# Substitutions in a minibinder against stage V sporulation protein G

The target is stage V sporulation protein G from Eubacteriales.

Target sequence: MPTVDVRITSMYPPGEVGSIRGYASATIDSCLAIRGIKVVEGGERGLFVSMPSRKTTEGYKEVCFPVTAEFREQLHNVVLSSYQQALEQSVAQQTAPQPEAPEQAGEEPGLQM

Starting minibinder sequence: SKYEEYRYKIFDLQVNLFEDMMEAARGNRRKRRAANRALDEFVDEFMKGEKDAFEVAREFIRKMRKIFPEAEDIELYEKQVEKWEREFREAQ

Folding the sequences together gives this model.
Amino acid sequence: MPTVDVRITSMYPPGEVGSIRGYASATIDSCLAIRGIKVVEGGERGLFVSMPSRKTTEGYKEVCFPVTAEFREQLHNVVLSSYQQALEQSVAQQTAPQPEAPEQAGEEPGLQM
Amino acid sequence: SKYEEYRYKIFDLQVNLFEDMMEAARGNRRKRRAANRALDEFVDEFMKGEKDAFEVAREFIRKMRKIFPEAEDIELYEKQVEKWEREFREAQ
Repeated sequence: MPTVDVRITSMYPPGEVGSIRGYASATIDSCLAIRGIKVVEGGERGLFVSMPSRKTTEGYKEVCFPVTAEFREQLHNVVLSSYQQALEQSVAQQTAPQPEAPEQAGEEPGLQM
Repeated sequence: SKYEEYRYKIFDLQVNLFEDMMEAARGNRRKRRAANRALDEFVDEFMKGEKDAFEVAREFIRKMRKIFPEAEDIELYEKQVEKWEREFREAQ
């Protein structure tokens, strides 16, 4: 299995961007960066990970996504673990991280928070 | 399973539609709140797994069309759901 390193690039309070709680970047084997990964709240069912995509004049295009169940589970676990750690760190710092995130989605994934 | 593969595709597609529409709703708090609620409902139904994922997606798209009646881009998402549903059913 490849090494997956994740950085949370933005976080939002519940309800501000619907069920979206944040955006993340993943680095695979220190060699490939994936931006625009989304953390989505499922309530009692926990958090879910949504992969980035690209909209074209001809339609929706998938950009990158896990092709094995094993890697999908690994990526999911690392993203959610990183999100939980970022959330705990923001509480521990007395003031939540408050990135200057514009109210938008789907553009420049991982850079527009 | 093959169905689970398409469920993940549907999930990503609907979250992308939401992001597109939230950009279209910049500065419109009423539409943003309505879109937020629609996404919450989609995620809840999707996670329950009690309904067909393609049907859950169509319900979300209908809500988004009501909120954004002039958004022609929603058709692209609707056609993608139809395409993936055909592919899944033909593979059965």

All structures and binding effects described here are computed predictions and would have to be confirmed by experiment.

## p.Asp12Met and p.Arg26Tyr

Predicted affinity falls sharply when the starting design, the first incumbent, receives p.Asp12Met and p.Arg26Tyr. Asp12, in binder helix 1, lies against target Ser50 and Met51, hydrogen bonding to the serine and to the methionine backbone. Binder Arg26, in a loop, has no stable target contact. The mutant cannot be placed reliably on the target, so loss of the aspartate's bonds is only a plausible cause. Neither substitution is kept.

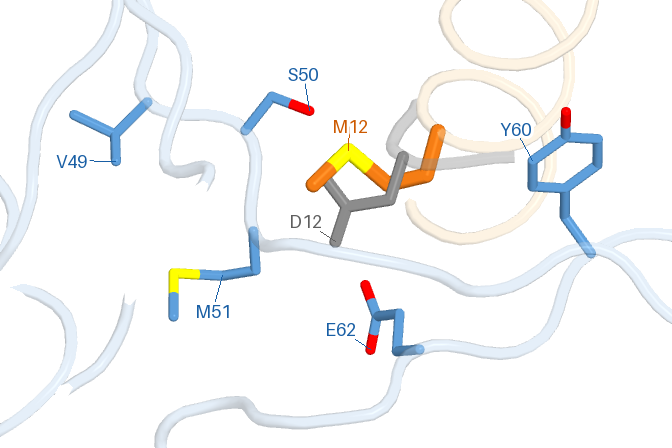
Binder p.Asp12Met near target Ser50 and Met51, with the old side chain in gray, the new one in orange and target residues in blue. Throughout, dashed lines are the polar contacts of just the one model drawn; the text counts only contacts that most of the models share.

## p.Glu23Phe and p.Asn36His

The combination of p.Glu23Phe and p.Asn36His is predicted to be strongly deleterious. Binder position 23, in helix 1, makes no lasting contact with either side chain. In helix 2, Asn36 hydrogen bonds to the backbone of target loop residues Gly15 and Gly18, whereas histidine merely rests against Gly18. Binder Val15 and Lys48 also lose their packing against target Ser50 and Arg45, respectively. The small amide may fit this loop better than a ring does.

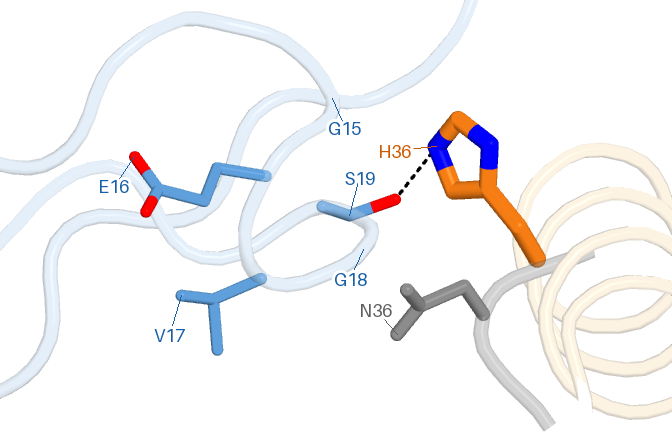
Binder p.Asn36His beside the target loop from Gly15 to Ser19.

## p.Glu19Met and p.Leu39Ser

Together, p.Glu19Met and p.Leu39Ser are predicted to be severely damaging. Glu19, in binder helix 1, forms a salt bridge with target Lys38 and a hydrogen bond with target Tyr23, while Leu39 in helix 2 leans on target Ser19. No dependable bound arrangement emerges for the mutant. Methionine lacks the charge and serine most of the nonpolar bulk, and either loss could matter.

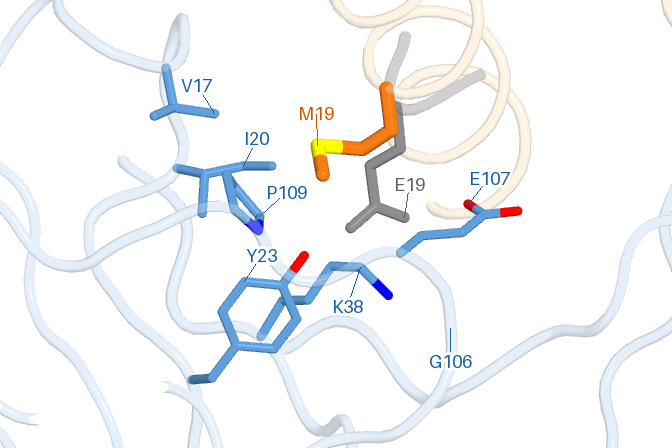
Binder p.Glu19Met with target Ile20, Tyr23 and Lys38.

## p.Leu39Glu and p.Lys48Arg

With p.Leu39Glu and p.Lys48Arg, both in binder helix 2, predicted affinity falls steeply. The original residues pack against target Ser19 and Arg45, respectively, but their replacements only graze them. Binder Asn16 gains a hydrogen bond to target Lys38, and binder Trp84 loses its packing with target Glu62. A carboxylate may be poorly suited to position 39, which lies near the target's nonpolar Ile20 and Val40.

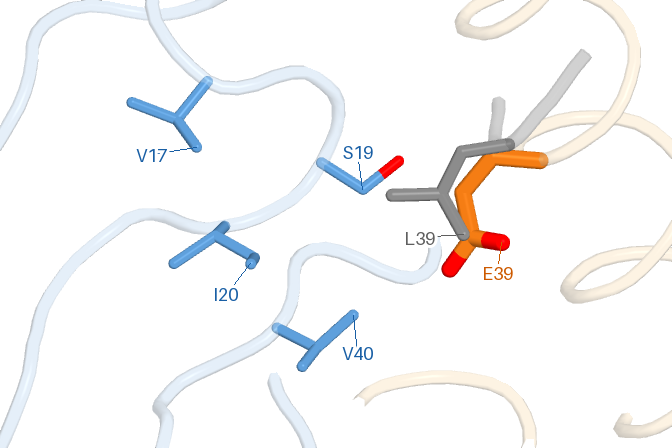
Binder p.Leu39Glu with target Ser19, Ile20 and Val40.

## p.Asp12Glu and p.Asp40Asn

The substitutions p.Asp12Glu and p.Asp40Asn are jointly predicted to be very harmful. Binder Glu12 still touches target Ser50 and Met51, but loses the hydrogen bonds and approaches the like charge of target Glu62. In helix 2, Asn40 keeps the bond to target Ser19 and adds contacts with its backbone and with Gly18. Binder Lys48 and Trp84 lose packing with target Arg45 and Glu62, respectively. The contacts suggest that negative charge alone is insufficient at position 12, where length may also count.

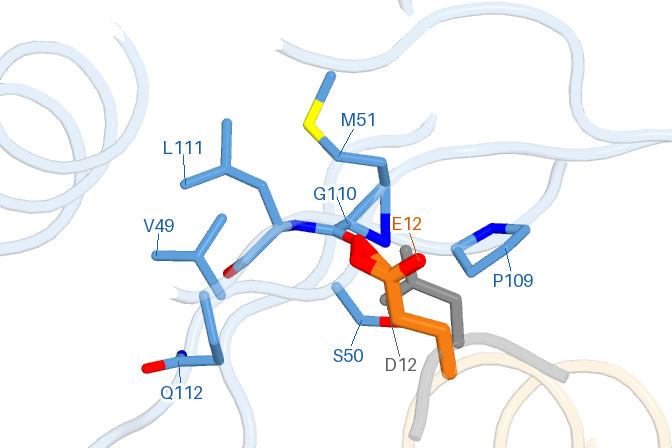
Binder p.Asp12Glu with target Val49, Ser50 and Met51.

## p.Asp12Asn and p.Met47Asn

Pairing p.Asp12Asn with p.Met47Asn is predicted to be highly deleterious. Binder Asn12 preserves the hydrogen bonds to target Ser50 and the Met51 backbone, although it no longer packs against Met51. Asn47, in binder helix 2, still meets target Arg45 and Phe48 and adds a bond to the Gly42 backbone, while binder Lys48 loses its packing with Arg45. These modest changes do not readily explain so large an effect.

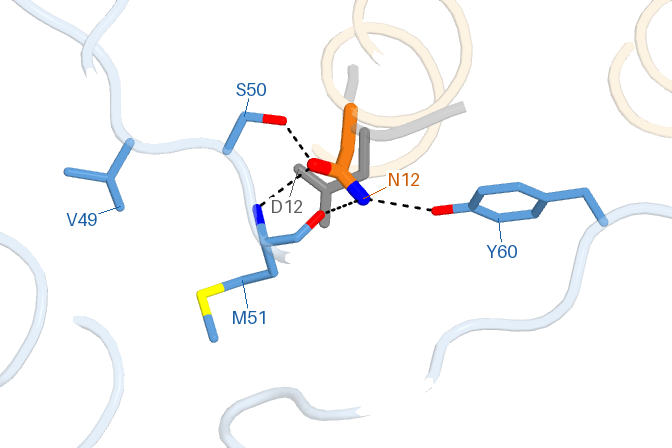
Binder p.Asp12Asn with target Ser50, Met51 and Tyr60.

## p.Tyr8Glu and p.Asp12Leu

Predicted affinity falls far below that of the incumbent with p.Tyr8Glu and p.Asp12Leu. Tyr8, in binder helix 1, originally lies against target Arg72. Glutamate could in principle pair with that arginine, but the mutant yields no trustworthy complex to support the idea. At binder position 12, leucine approximates the shape of aspartate without any capacity for side-chain hydrogen bonds.

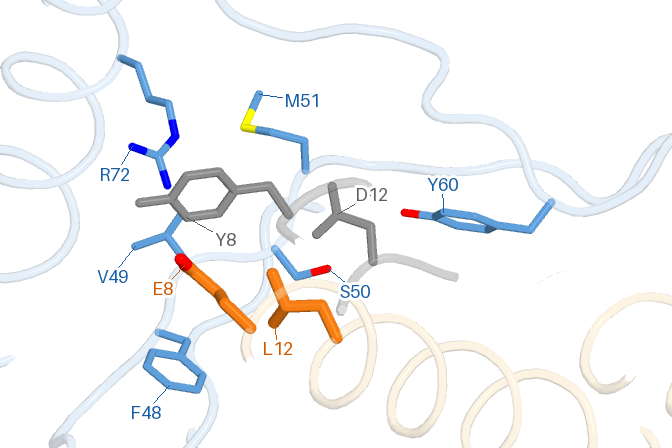
Binder p.Tyr8Glu and p.Asp12Leu with target Ser50, Met51 and Arg72.

## p.Asn16Trp and p.Met47Tyr

Introducing p.Asn16Trp and p.Met47Tyr is predicted to be strongly damaging. Asn16, in binder helix 1, hydrogen bonds to target Ser53 and sits against Tyr60, while the binder's flexible Met47 meets target Arg45 and Phe48. Large, rigid rings might crowd either site, although the mutant's placement is too uncertain to show this.

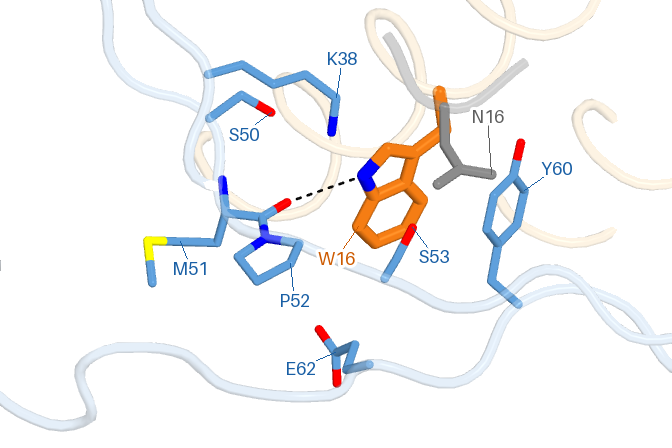
Binder p.Asn16Trp with target Lys38, Ser53 and Tyr60.

## p.Val15Tyr and p.Glu19Ile

For the mutant carrying p.Val15Tyr and p.Glu19Ile, predicted affinity falls greatly. Val15, in binder helix 1, nestles against target Lys38, Val40 and Ser50, where tyrosine may be too large. One turn along, isoleucine cannot reproduce the polar links from binder Glu19 to target Tyr23 and Lys38. Both explanations are inferences, as the bound geometry is unresolved.

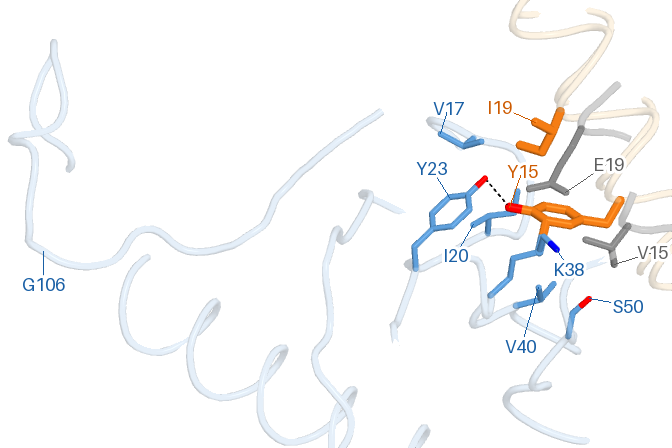
Binder p.Val15Tyr and p.Glu19Ile with target Tyr23, Lys38, Val40 and Ser50.

## p.Tyr8Phe and p.Asp12Glu

In combination, p.Tyr8Phe and p.Asp12Glu are predicted to be severely harmful. The binder loses a hydroxyl from the ring that meets target Arg72 and gains a methylene in the side chain that bonds to target Ser50 and Met51. Despite these small changes, no credible binding mode is found. Glu12 is shared with an earlier unfavorable mutant, which casts suspicion on it without clearing Phe8.

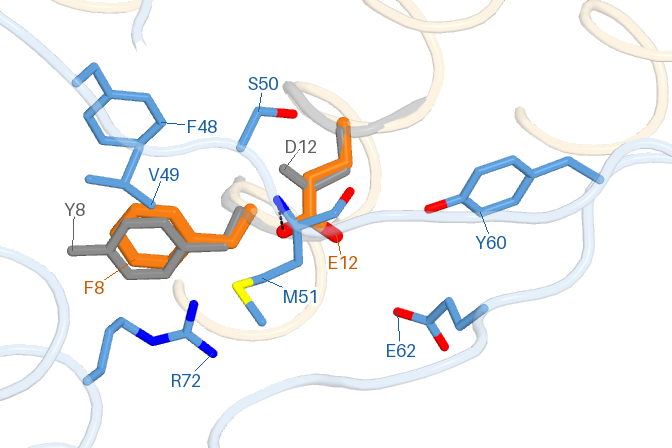
Binder p.Tyr8Phe and p.Asp12Glu with target Ser50, Met51, Glu62 and Arg72.

## p.Asp12Ser and p.Asn16Asp

The helix 1 pair p.Asp12Ser and p.Asn16Asp is predicted to be strongly deleterious. Binder Asp16 retains the contacts with target Ser53 and Tyr60 and gains a salt bridge to Lys38. Binder Ser12, however, only brushes target Ser50, Met51 and Tyr60. Serine seems too short to make the aspartate's hydrogen bonds, and the new salt bridge apparently does not compensate.

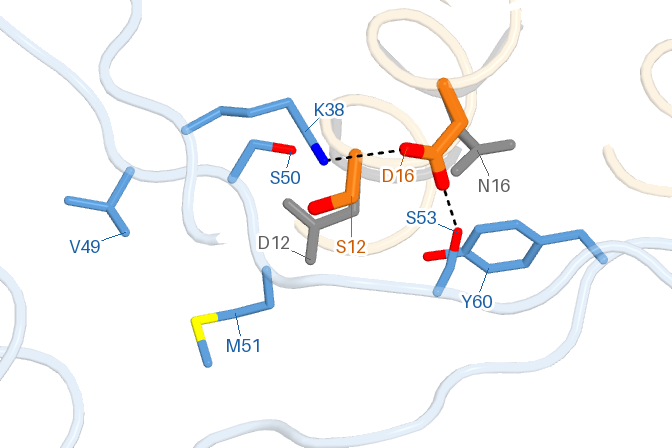
Binder p.Asp12Ser and p.Asn16Asp with target Lys38, Ser50, Ser53 and Tyr60.

## p.Tyr8Leu and p.Leu13Phe

Predicted affinity falls by a wide margin with p.Tyr8Leu and p.Leu13Phe. In the incumbent's helix 1, Tyr8 contacts target Arg72 and Leu13 contacts target Tyr60. The mutant has no well-defined position on the target. Removing a flat ring beside the arginine or adding one beside the tyrosine could spoil the fit, even though both replacements are hydrophobic.

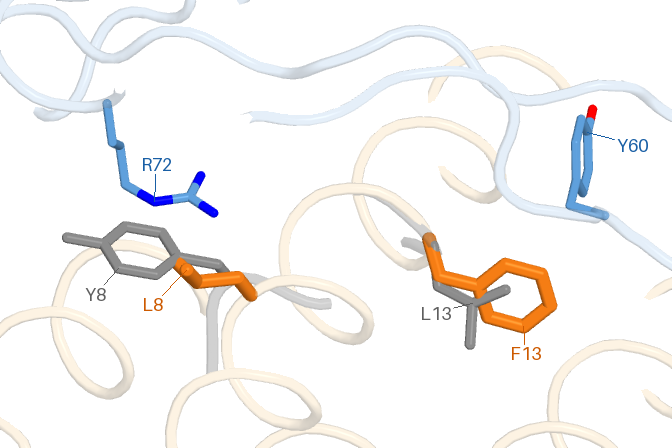
Binder p.Tyr8Leu and p.Leu13Phe with target Tyr60 and Arg72.

## p.Asp12Phe and p.Met47Val

Combining p.Asp12Phe with p.Met47Val is predicted to be highly damaging. Phenylalanine puts nonpolar bulk where the binder had hydrogen bonded to target Ser50 and Met51, and the short, branched valine may not reach target Arg45 and Phe48. Without a reliable model of the complex, neither idea can be checked.

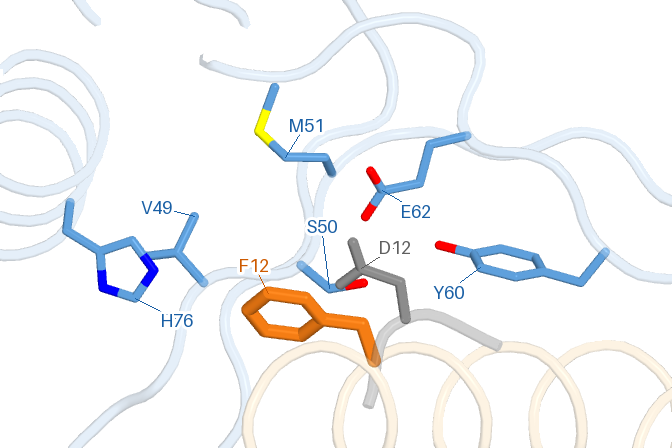
Binder p.Asp12Phe with target Ser50, Met51, Tyr60 and Glu62.

## p.Asp12Met and p.Met47Asn

When p.Asp12Met accompanies p.Met47Asn, predicted affinity falls sharply, and the starting design remains the incumbent. The mutant's orientation on the target is uncertain. Binder Asn47 gave a defined complex when paired with Asn12, which hints that polar bonds from position 12 to target Ser50 and Met51 help to seat helix 1.

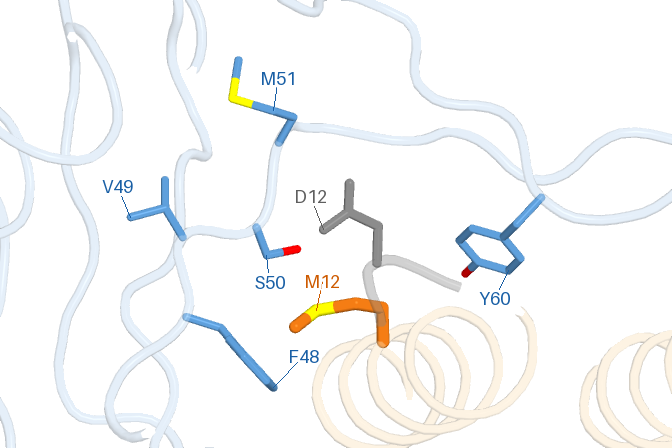
Binder p.Asp12Met with target Phe48, Ser50 and Met51.

## p.Leu17Phe and p.Leu39Phe

Together, p.Leu17Phe and p.Leu39Phe are predicted to be beneficial, and this mutant becomes the incumbent. Binder position 17, in helix 1, has no persistent target contact before or after. In helix 2, Leu39 packed only against target Ser19, whereas Phe39 also covers Gly18, Ile20 and Val40. The broader ring plausibly fills a partly hydrophobic patch, consistent with the poor showing of the Ser39 and Glu39 mutants. An indirect contribution from Phe17 cannot be excluded.

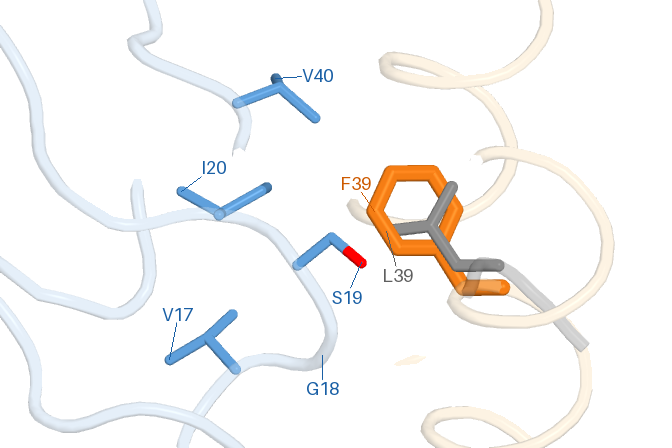
Binder p.Leu39Phe with target Gly18, Ser19, Ile20 and Val40.

## p.Phe11Tyr and p.Lys48Glu

Adding p.Phe11Tyr and p.Lys48Glu to the new incumbent is predicted to be very harmful, and neither is retained. Phe11, in binder helix 1, lies against target Val40, Phe48 and Ser50, and tyrosine loses the Phe48 contact. Binder residue 48 only skims target Arg45 as either lysine or glutamate, so the charge reversal yields no salt bridge. Binder Asn16 gains contacts with target Lys38, Met51 and Ser53, evidently without offsetting the cost. The added hydroxyl may be unwelcome in a largely nonpolar site.

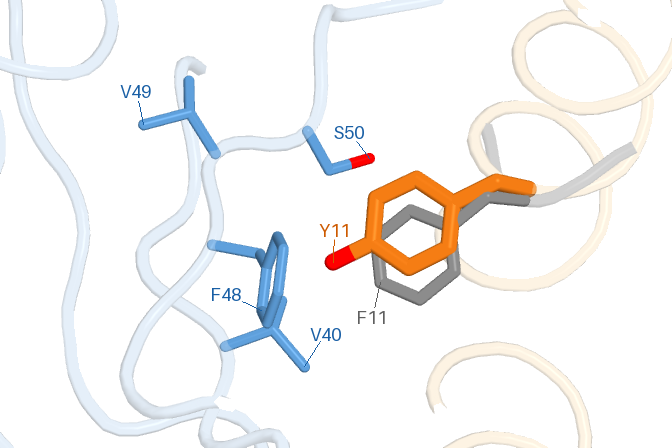
Binder p.Phe11Tyr with target Val40, Phe48 and Ser50.

## p.Met22His and p.Arg58Ala

With p.Met22His and p.Arg58Ala, predicted affinity rises greatly over the incumbent, and both are carried forward. Met22, in binder helix 1, has no consistent target contact, but His22 settles against Val17 in the target loop. Binder position 58, in helix 3, makes no stable contact in either form. Wider coverage of the loop may help, although this small addition does not fully explain the gain, and the effects of the two substitutions cannot be separated.

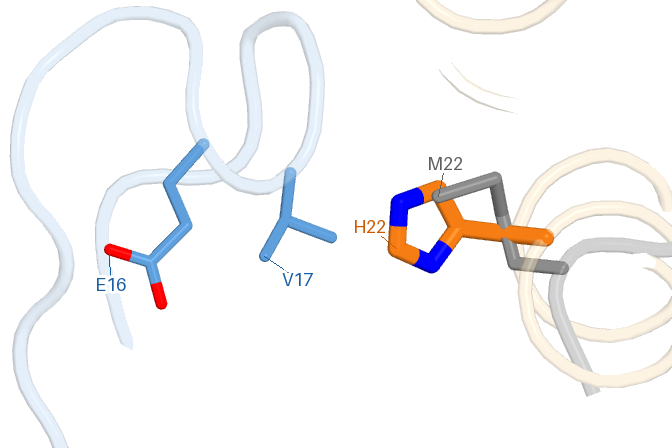
Binder p.Met22His with target Glu16 and Val17.

## The design with p.Leu17Phe, p.Met22His, p.Leu39Phe and p.Arg58Ala

The best design overall carries these four substitutions. Its predicted affinity is far above that of the starting design, and its interface is modelled with confidence.

Final sequence: SKYEEYRYKIFDLQVNFFEDMHEAARGNRRKRRAANRAFDEFVDEFMKGEKDAFEVAAEFIRKMRKIFPEAEDIELYEKQVEKWEREFREAQ

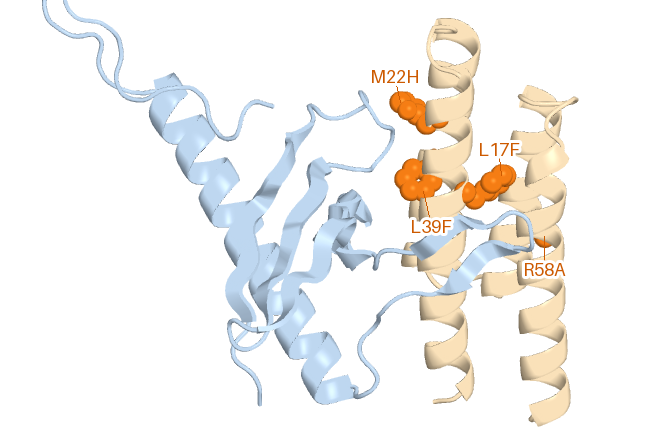
The final complex, with the target in pale blue, the binder in pale orange and side chains that differ from the start as orange spheres.

The predictions favor a binder whose helix 1 presents closely fitted polar groups: Asp12 for target Ser50 and the Met51 backbone, Asn16 for target Ser53, and Glu19 for target Tyr23 and Lys38. Around them, binder Phe11 meets target Val40 and Phe48, a compact Val15 meets target Lys38 and Ser50, and Tyr8 and Leu13 meet target Arg72 and Tyr60, respectively. Salt bridges from binder Lys9 to target Glu62, and from binder Asp20 and Asp73 to target Lys55, persist, although those positions are untested.

Along the target loop from Gly15 to Ile20, the predictions favor rings at binder positions 22 and 39, alongside hydrogen bonds from Asn36 and Asp40. Farther along helix 2, they favor keeping the flexible Met47 against target Arg45 and Phe48.

They disfavor replacing binder Asp12, even conservatively, as well as uncharged residues at 19, bulky rings at 15 or 16, a hydroxyl on the ring at 11 and polar residues at 39. Because every mutant carries two substitutions, each of these single-position preferences remains an inference.